Shaping a nanobody against a BTB domain-containing protein

The target is a BTB domain-containing protein from Pristionchus fissidentatus, and our sequence may be just one domain of it. The site is a patch of helices and loops that mixes charged, polar and greasy side chains.

Here is the target: MFYGDFQEKGKEEIELKDVSHEEFIELLYVIYPSYRPISMYTYRFIADLADRFQMKYAMDRVEEYLTRAWAVNTMQKLVVADEFRLDVLKMHCLQKYTSLKEIKALESLPEFKAFSHETKSAFCLRLLELIE

And here is the starting binder, a 115-residue nanobody: QVQLQESGGGLVQAGGSLRLSCAVSGITFSEAVMYWYRQAPGKQRELVAIIFKDGLTNYADSAKGRFTISRDNTKNTVYLQMDNLKPEDTAVYYCNAEYKGKDYWGQGTQVTVSS

Computed backbone of the complex, before any changes:
Amino acid sequence: MFYGDFQEKGKEEIELKDVSHEEFIELLYVIYPSYRPISMYTYRFIADLADRFQMKYAMDRVEEYLTRAWAVNTMQKLVVADEFRLDVLKMHCLQKYTSLKEIKALESLPEFKAFSHETKSAFCLRLLELIE
Amino acid sequence: QVQLQESGGGLVQAGGSLRLSCAVSGITFSEAVMYWYRQAPGKQRELVAIIFKDGLTNYADSAKGRFTISRDNTKNTVYLQMDNLKPEDTAVYYCNAEYKGKDYWGQGTQVTVSS
């Protein structure tokens, strides 16, 4: 049981600050054999919690969701991919940009300016692919 | 034959509002990135607003907070809502579609803001 494992690892008392019980329950639904899907309303906090608790399975589910999610725009997907180093999602998103003009149009966005140098380098490689 | 037809321009007093429309035919509109540009007399054409295929928007500094770009993919139309207009917004406004690596332009609509 996830709670059981949690308490075994926490023989030292561990305070779960800044975790709502509703958000934690949603994380539990993702990692146990339930059929509750990740949604546009849940992916962000599930990613945050999966990262905080080092839950690779839950993070993989977030990446799978975002790869197919039509309700989340490509820039918001890239923000998550950059923050959590989700390379599969990052490469998927970059392929959605199909012209030099389109990529240049992103340059002044606050989200683009905040990207890591790794993600900005990936944009540069995408630009080189489009020049051919 | 790709066609872009702007409408909604005209004369308005400073502080007023206008809504521009651009109807697009001859392409799969949902796959186009849509732009609004403007050109004042004696000045270079400048970007005003962008709306991407997935609805993400970006604005020139001069438009932020006053202008709103939107699209309706069921009507193949992009809009520019312009609020709190100033005399310096006086220009010909152009709709531009980027589709499969090619640019398509409308003929422009005049916006004149009187003091």

Numbering runs sequentially along each chain, without an antibody scheme. Nothing here rests on binding measurements; every structure and outcome is a computed prediction.

At the start, the nanobody's CDR2 loop reaches from the target's Asn73, Thr74 and Met75 across to Ala105, Leu106 and Leu109, while CDR1 and CDR3 gather around the target's Lys101 and Glu102. Every substitution is in the nanobody, and each mutant is built on and compared with the best so far, the working design.

We begin with lysine in place of Tyr35, which rests on the target's Lys101, and tyrosine in place of Asn58, which hydrogen-bonds to the target's Ser108 and Ala105 backbone and touches Leu109. This mutant underperforms badly in silico. No reliable binding arrangement emerges; charge repulsion at 35 or crowding at 58 could be responsible.

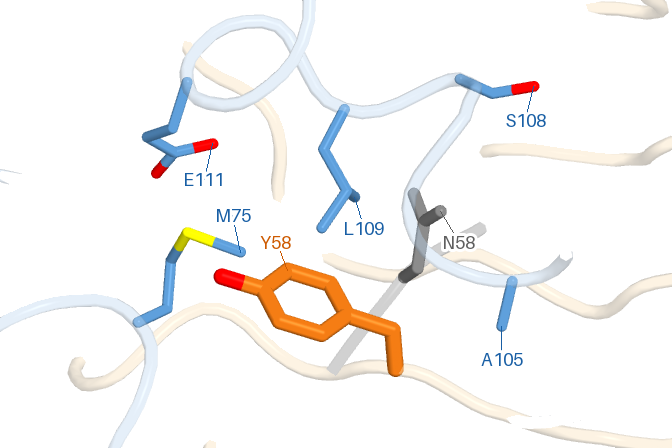
Tyrosine in place of Asn58 near the target's Ala105, Ser108 and Leu109, with the old side chain gray, the new one orange and target residues blue. These views use one predicted model apiece and draw its polar contacts as dashes; a bond that most other predictions lack is treated as absent in the text.

Next comes isoleucine in place of Leu56, the CDR2 residue against the target's Met75. The predicted effect is strongly negative, and the model cannot place the nanobody with confidence. Isoleucine is equally greasy but branches closer to the backbone, so shape may be the problem.

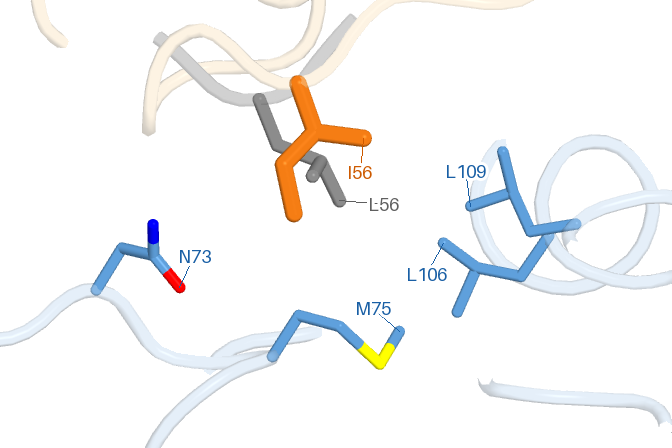
Isoleucine in place of Leu56, with the target's Met75 and Leu109.

Now try phenylalanine in place of Leu56, at the same Met75 contact. The predicted effect is neutral, and we keep leucine. The ring adds the target's Asn73 and Leu109 to Met75, so there seems to be room, though the extra contact brings no evident gain.

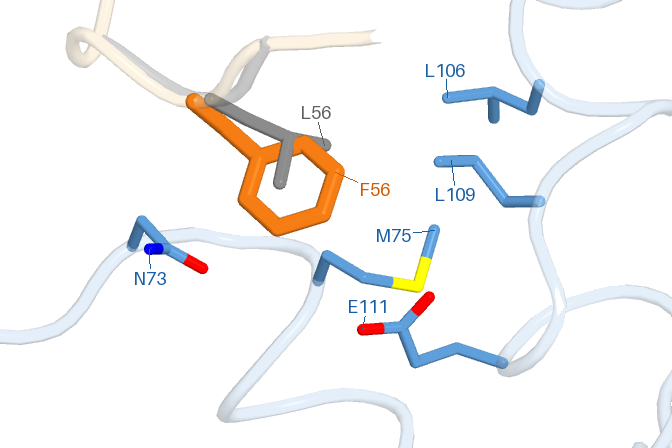
Phenylalanine in place of Leu56, with the target's Asn73, Met75 and Leu109.

The next mutant has leucine in place of Val33, which sits against the target's Glu102, and asparagine in place of Thr57, which only grazes the target's Leu109. It underperforms by a wide margin in silico, with no dependable docking. Leucine may crowd the glutamate, but we cannot separate the substitutions.

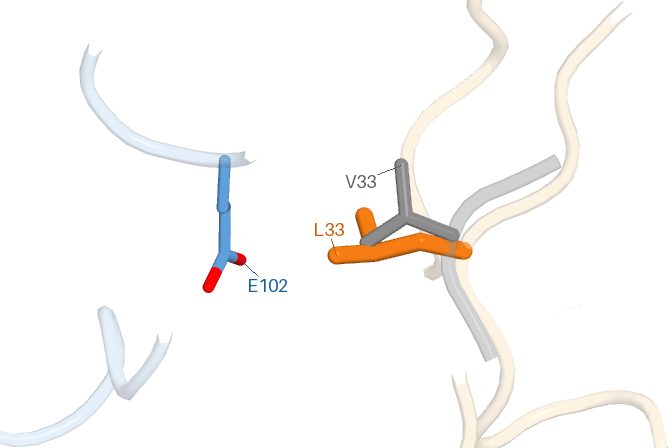
Leucine in place of Val33, with the target's Glu102.

Consider threonine in place of Val33, tryptophan in place of Lys53 and phenylalanine in place of Leu56. The valine touches the target's Glu102, the lysine forms a salt bridge with it, and the leucine meets Met75. This mutant outperforms in silico and becomes the working design, with all three carried forward. Thr33 hydrogen-bonds to Glu102, Trp53 lies against the target's Lys96, Tyr97 and Glu102, and Phe56 spreads out as before. The nanobody's Phe52 also trades the target's Ala105 for Tyr97. Since Phe56 alone was neutral, the gain plausibly involves the new hydrogen bond, the broad indole ring, or both.

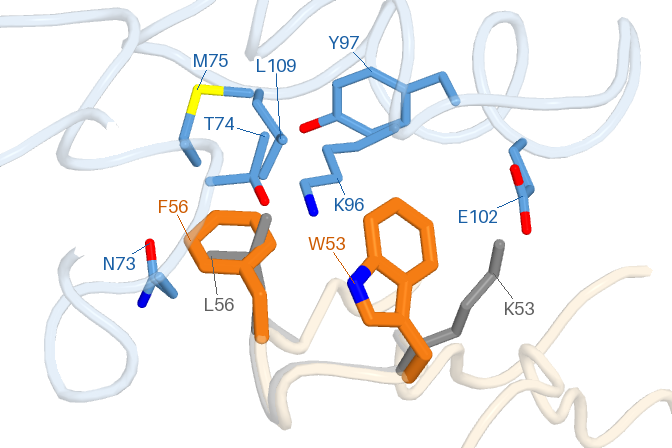
Tryptophan in place of Lys53 and phenylalanine in place of Leu56, with the target's Met75, Lys96, Tyr97 and Glu102.

Then we put alanine in place of Thr33, tyrosine in place of Phe52 and tryptophan in place of Phe56. Thr33 bonds to the target's Glu102, Phe52 sits among its Tyr97, Glu102 and Leu106, and Phe56 covers its Asn73, Met75 and Leu109. The predicted effect is sharply negative, leaving no trustworthy complex. Alanine cannot make the side-chain hydrogen bond, and either larger ring might fit poorly.

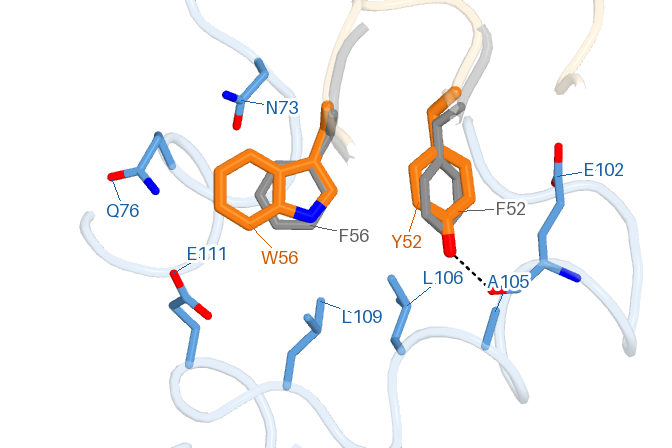
Tryptophan in place of Phe56 and tyrosine in place of Phe52, with the target's Glu102, Leu106 and Leu109.

What about lysine in place of Tyr35 alone, where the ring meets the target's Lys101? The mutant underperforms severely in silico, again without a convincing placement. This substitution suffices, probably because it swaps a packing surface for a positive charge beside another positive charge.

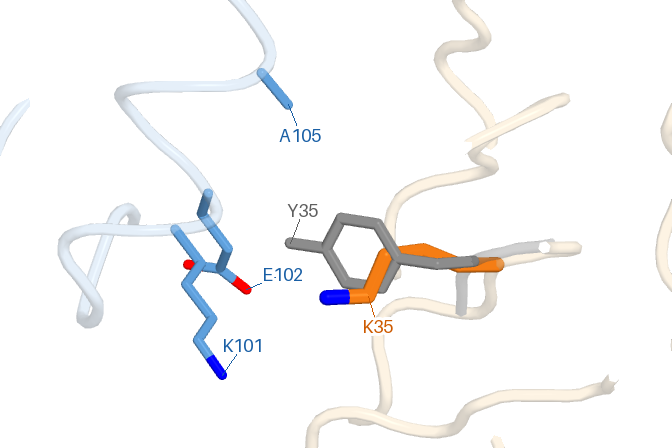
Lysine in place of Tyr35, with the target's Lys101 and Glu102.

We follow with arginine in place of Tyr35, at that Lys101 contact, and valine in place of Thr57, which has no steady partner. The predicted effect is large and negative, and the binding arrangement is unresolved. Repulsion would fit here too, although valine may contribute.

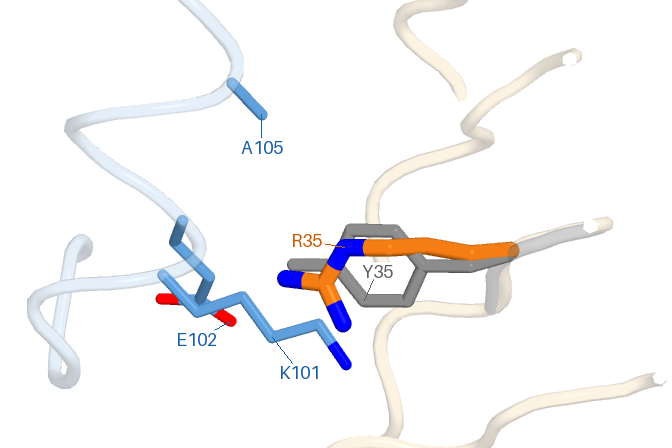
Arginine in place of Tyr35, overlaid on the earlier design's pose, with the target's Lys101 and Glu102.

Now take glycine in place of Asp54 and arginine in place of Phe56. The aspartate touches the target's Asn73 and hydrogen-bonds to both backbone and side chain of its Thr74; the ring covers Asn73, Met75 and Leu109. In silico, this mutant underperforms heavily and finds no credible placement. Losing the aspartate's bonds or charging a greasy contact could each explain it.

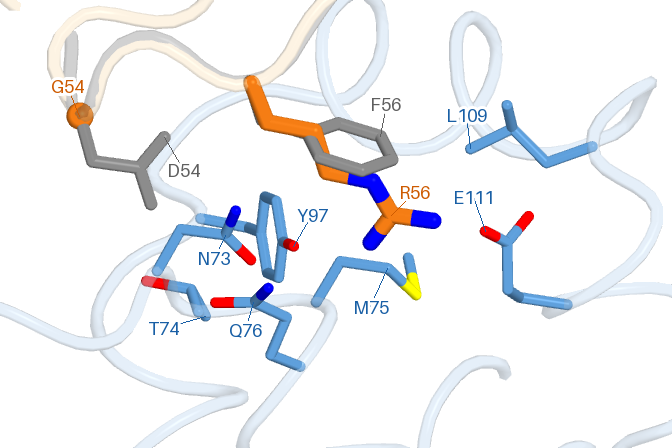
Arginine in place of Phe56 and glycine in place of Asp54, overlaid on the earlier design's pose, with the target's Thr74, Met75 and Leu109.

Another mutant has only tryptophan in place of Asp54, the partner of the target's Asn73 and Thr74. The predicted effect is strongly negative, with no reliable complex to inspect. A bulky ring presumably cannot reproduce the small carboxylate's hydrogen bonds.

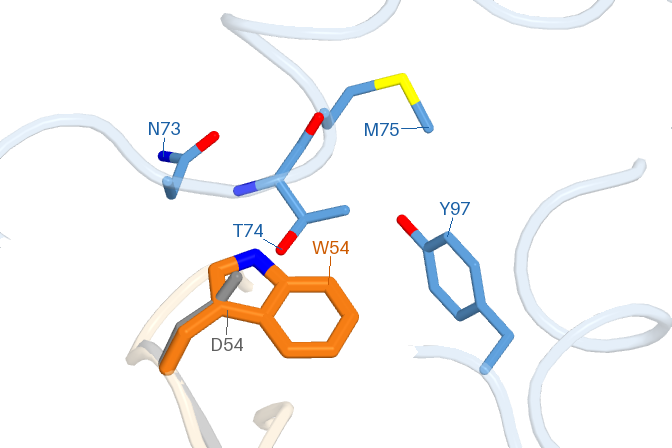
Tryptophan in place of Asp54, overlaid on the earlier design's pose, with the target's Asn73 and Thr74.

Next we combine leucine in place of Phe52, aspartate in place of Glu98 and glutamate in place of Asp103. Phe52 contacts the target's Tyr97, Glu102 and Leu106. In CDR3, Glu98 hydrogen-bonds to the target's Ser99 and touches Lys101, close to the like-charged Glu102, while Asp103 forms a salt bridge with Lys101. The mutant underperforms in silico. Asp98 keeps the hydrogen bond and Glu103 the salt bridge, but Leu52 merely brushes Tyr97, making lost aromatic packing the leading suspect.

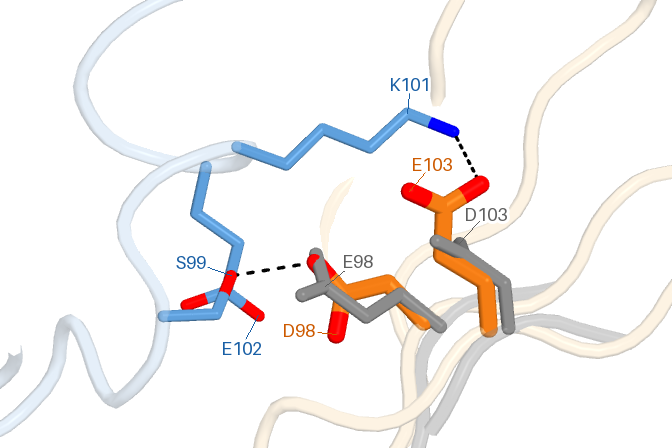
Aspartate in place of Glu98 and glutamate in place of Asp103, with the target's Ser99, Lys101 and Glu102.

Here is tyrosine in place of Trp53, whose rings lie on the target's Lys96, Tyr97 and Glu102. The predicted effect is negative, and large. Tyrosine hydrogen-bonds to the target's Thr74 but gives up that packing, apparently a poor exchange.

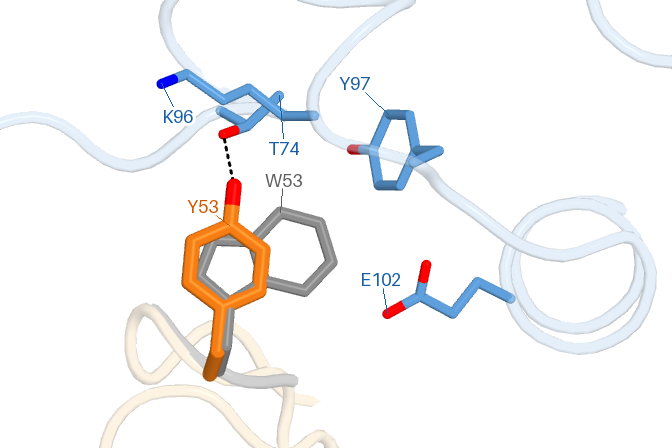
Tyrosine in place of Trp53, with the target's Thr74, Lys96, Tyr97 and Glu102.

Now we isolate aspartate in place of Glu98, the residue against the target's Ser99 and Lys101. It outperforms in silico and joins the working design. Asp98 retains the Ser99 hydrogen bond and stays near the target's Glu102, while the nanobody's Trp53 trades Tyr97 and Glu102 for Thr74 in this model. These contacts do not explain the gain. The result does point the earlier triple mutant's loss toward Leu52 or Glu103.

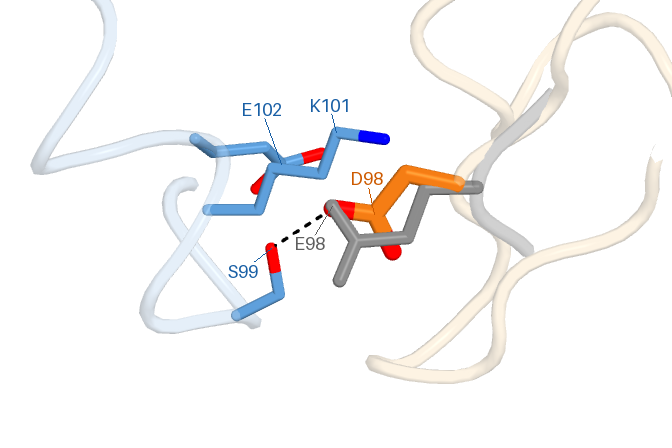
Aspartate in place of Glu98, with the target's Ser99, Lys101 and Glu102.

We turn to tyrosine in place of Asp54, which still bonds to the target's Thr74. This mutant underperforms greatly in silico. Tyrosine touches the target's Asn73, Thr74, Met75 and Tyr97 and hydrogen-bonds to Tyr97, while the nanobody's Phe52 and Phe56 shift their contacts. The bonds to Thr74 are gone, and broader contact seems unable to replace them.

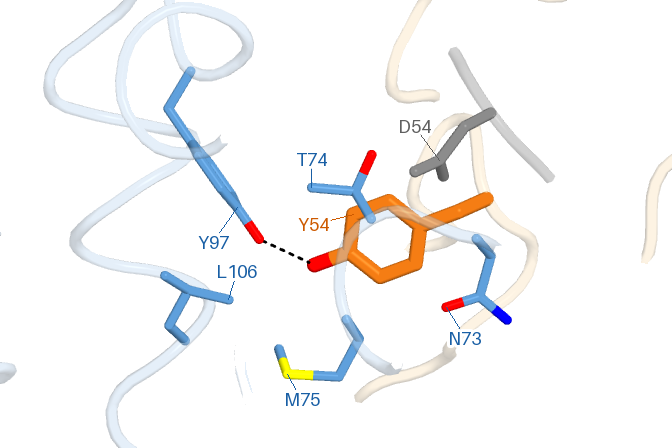
Tyrosine in place of Asp54, with the target's Asn73, Thr74, Met75 and Tyr97.

Take isoleucine in place of Asn58, which bonds to the target's Ala105 and Ser108 and touches Leu109, together with asparagine in place of Gly101, which skims the target's Thr98 and Ser99. The predicted effect is positive, and both enter the working design. Ile58 nestles against Ala105 and Leu109, though the nanobody's Ile50 loses Ala105. The nanobody's Asn101 meets Ser99 and hydrogen-bonds to the target's Leu100 backbone. The greasy match, the new bond or both may account for the gain.

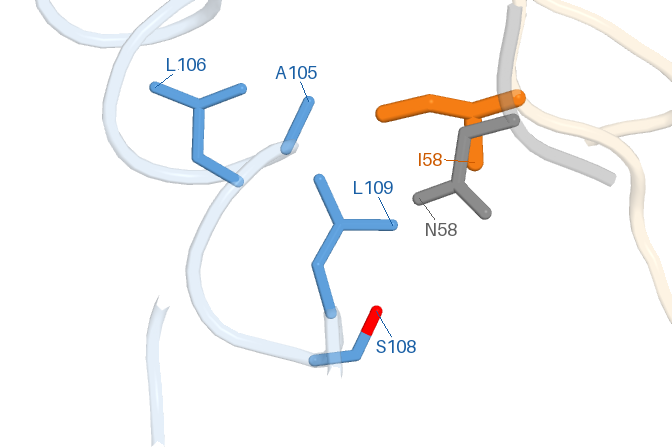
Isoleucine in place of Asn58, with the target's Ala105, Ser108 and Leu109.

Next is phenylalanine in place of Tyr35, against the target's Lys101. In silico it performs about equally, so tyrosine stays. The contact survives, suggesting that the ring matters more than its hydroxyl.

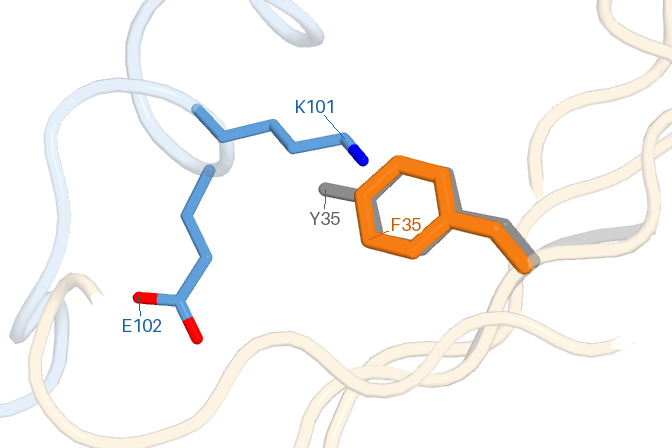
Phenylalanine in place of Tyr35, with the target's Lys101 and Glu102.

We revisit tyrosine in place of Trp53, which in the present working design again lies on the target's Lys96, Tyr97 and Glu102. The mutant underperforms in silico, though less than before. Tyrosine bonds to Thr74 and this time keeps Lys96 and Tyr97, but misses Glu102. Tryptophan's larger face probably covers this surface better.

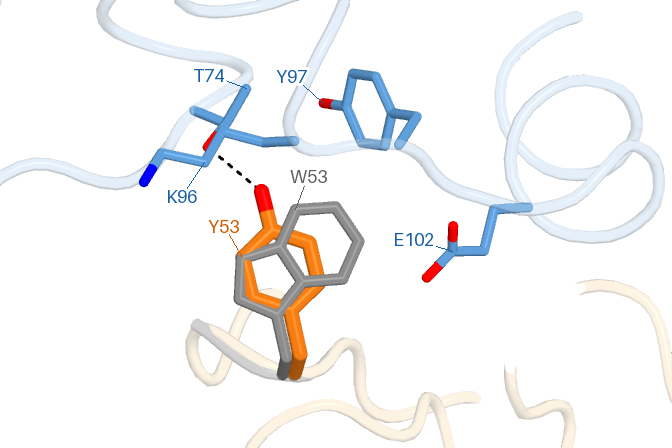
Tyrosine in place of Trp53, with the target's Thr74, Lys96, Tyr97 and Glu102.

Now consider glutamate in place of Phe56, which covers the target's Asn73, Met75 and Leu109, and arginine in place of Asp98, which bonds to the target's Ser99 and touches Lys101. The predicted effect is strongly negative. Glu56 bonds to the target's Thr74 and forms a salt bridge with Lys96, while Arg98 only touches Ser99. The nanobody shifts, its Thr33 losing Glu102 and its Phe52 losing Leu106. Either new charge could be disturbing the fit.

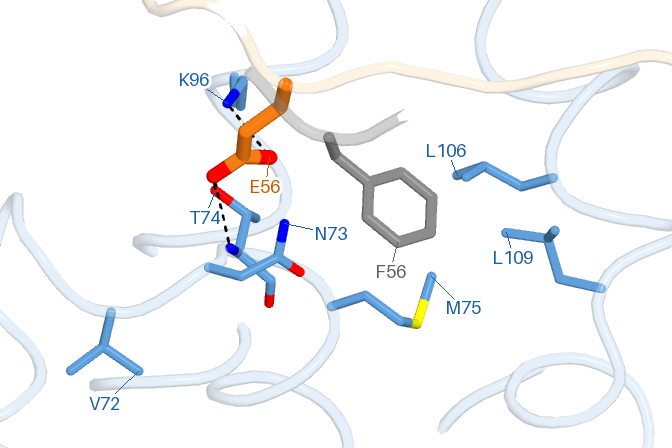
Glutamate in place of Phe56, with the target's Thr74, Met75, Lys96 and Leu109.

The best design overall carries Thr33, Trp53, Phe56, Ile58, Asp98 and Asn101. It far outperforms the starting nanobody in silico, and its interface is predicted with confidence.

Its sequence is: QVQLQESGGGLVQAGGSLRLSCAVSGITFSEATMYWYRQAPGKQRELVAIIFWDGFTIYADSAKGRFTISRDNTKNTVYLQMDNLKPEDTAVYYCNADYKNKDYWGQGTQVTVSS

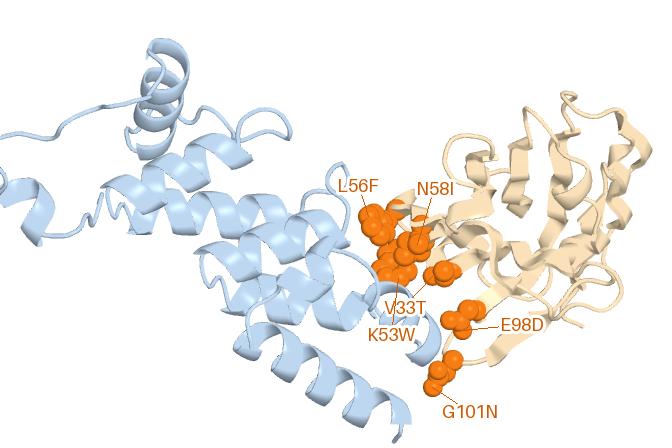
The whole final complex, with the target pale blue, the nanobody pale orange and side chains that differ from the start as orange spheres.

So what does this target want? In CDR2, the predictions favor a hydrophobic face: phenylalanine at 52 against the target's Tyr97 and Leu106, tryptophan at 53 over Lys96, Tyr97 and Glu102, leucine or phenylalanine at 56 on Met75, and isoleucine at 58 on Ala105 and Leu109. Amid these, they favor a small aspartate at 54, hydrogen-bonded to the target's Thr74.

Around the target's Lys101, they favor an uncharged aromatic ring at 35, with the nanobody's Tyr37 and Asn96 supplying hydrogen bonds and Asp103 a salt bridge. Aspartate is preferred to glutamate at 98, beside the target's Ser99. Threonine at 33 bonds to the target's Glu102 and asparagine at 101 to its Leu100 backbone, although these, like Ile58, were adopted only in combination.

The predictions argue against positive charge at 35, large rings at 54, tyrosine at 53 and isoleucine at 56, and less conclusively against charge at 56 or a smaller side chain at 52. They favor side chains that suit their patch in shape and chemistry over those that simply touch more of the target.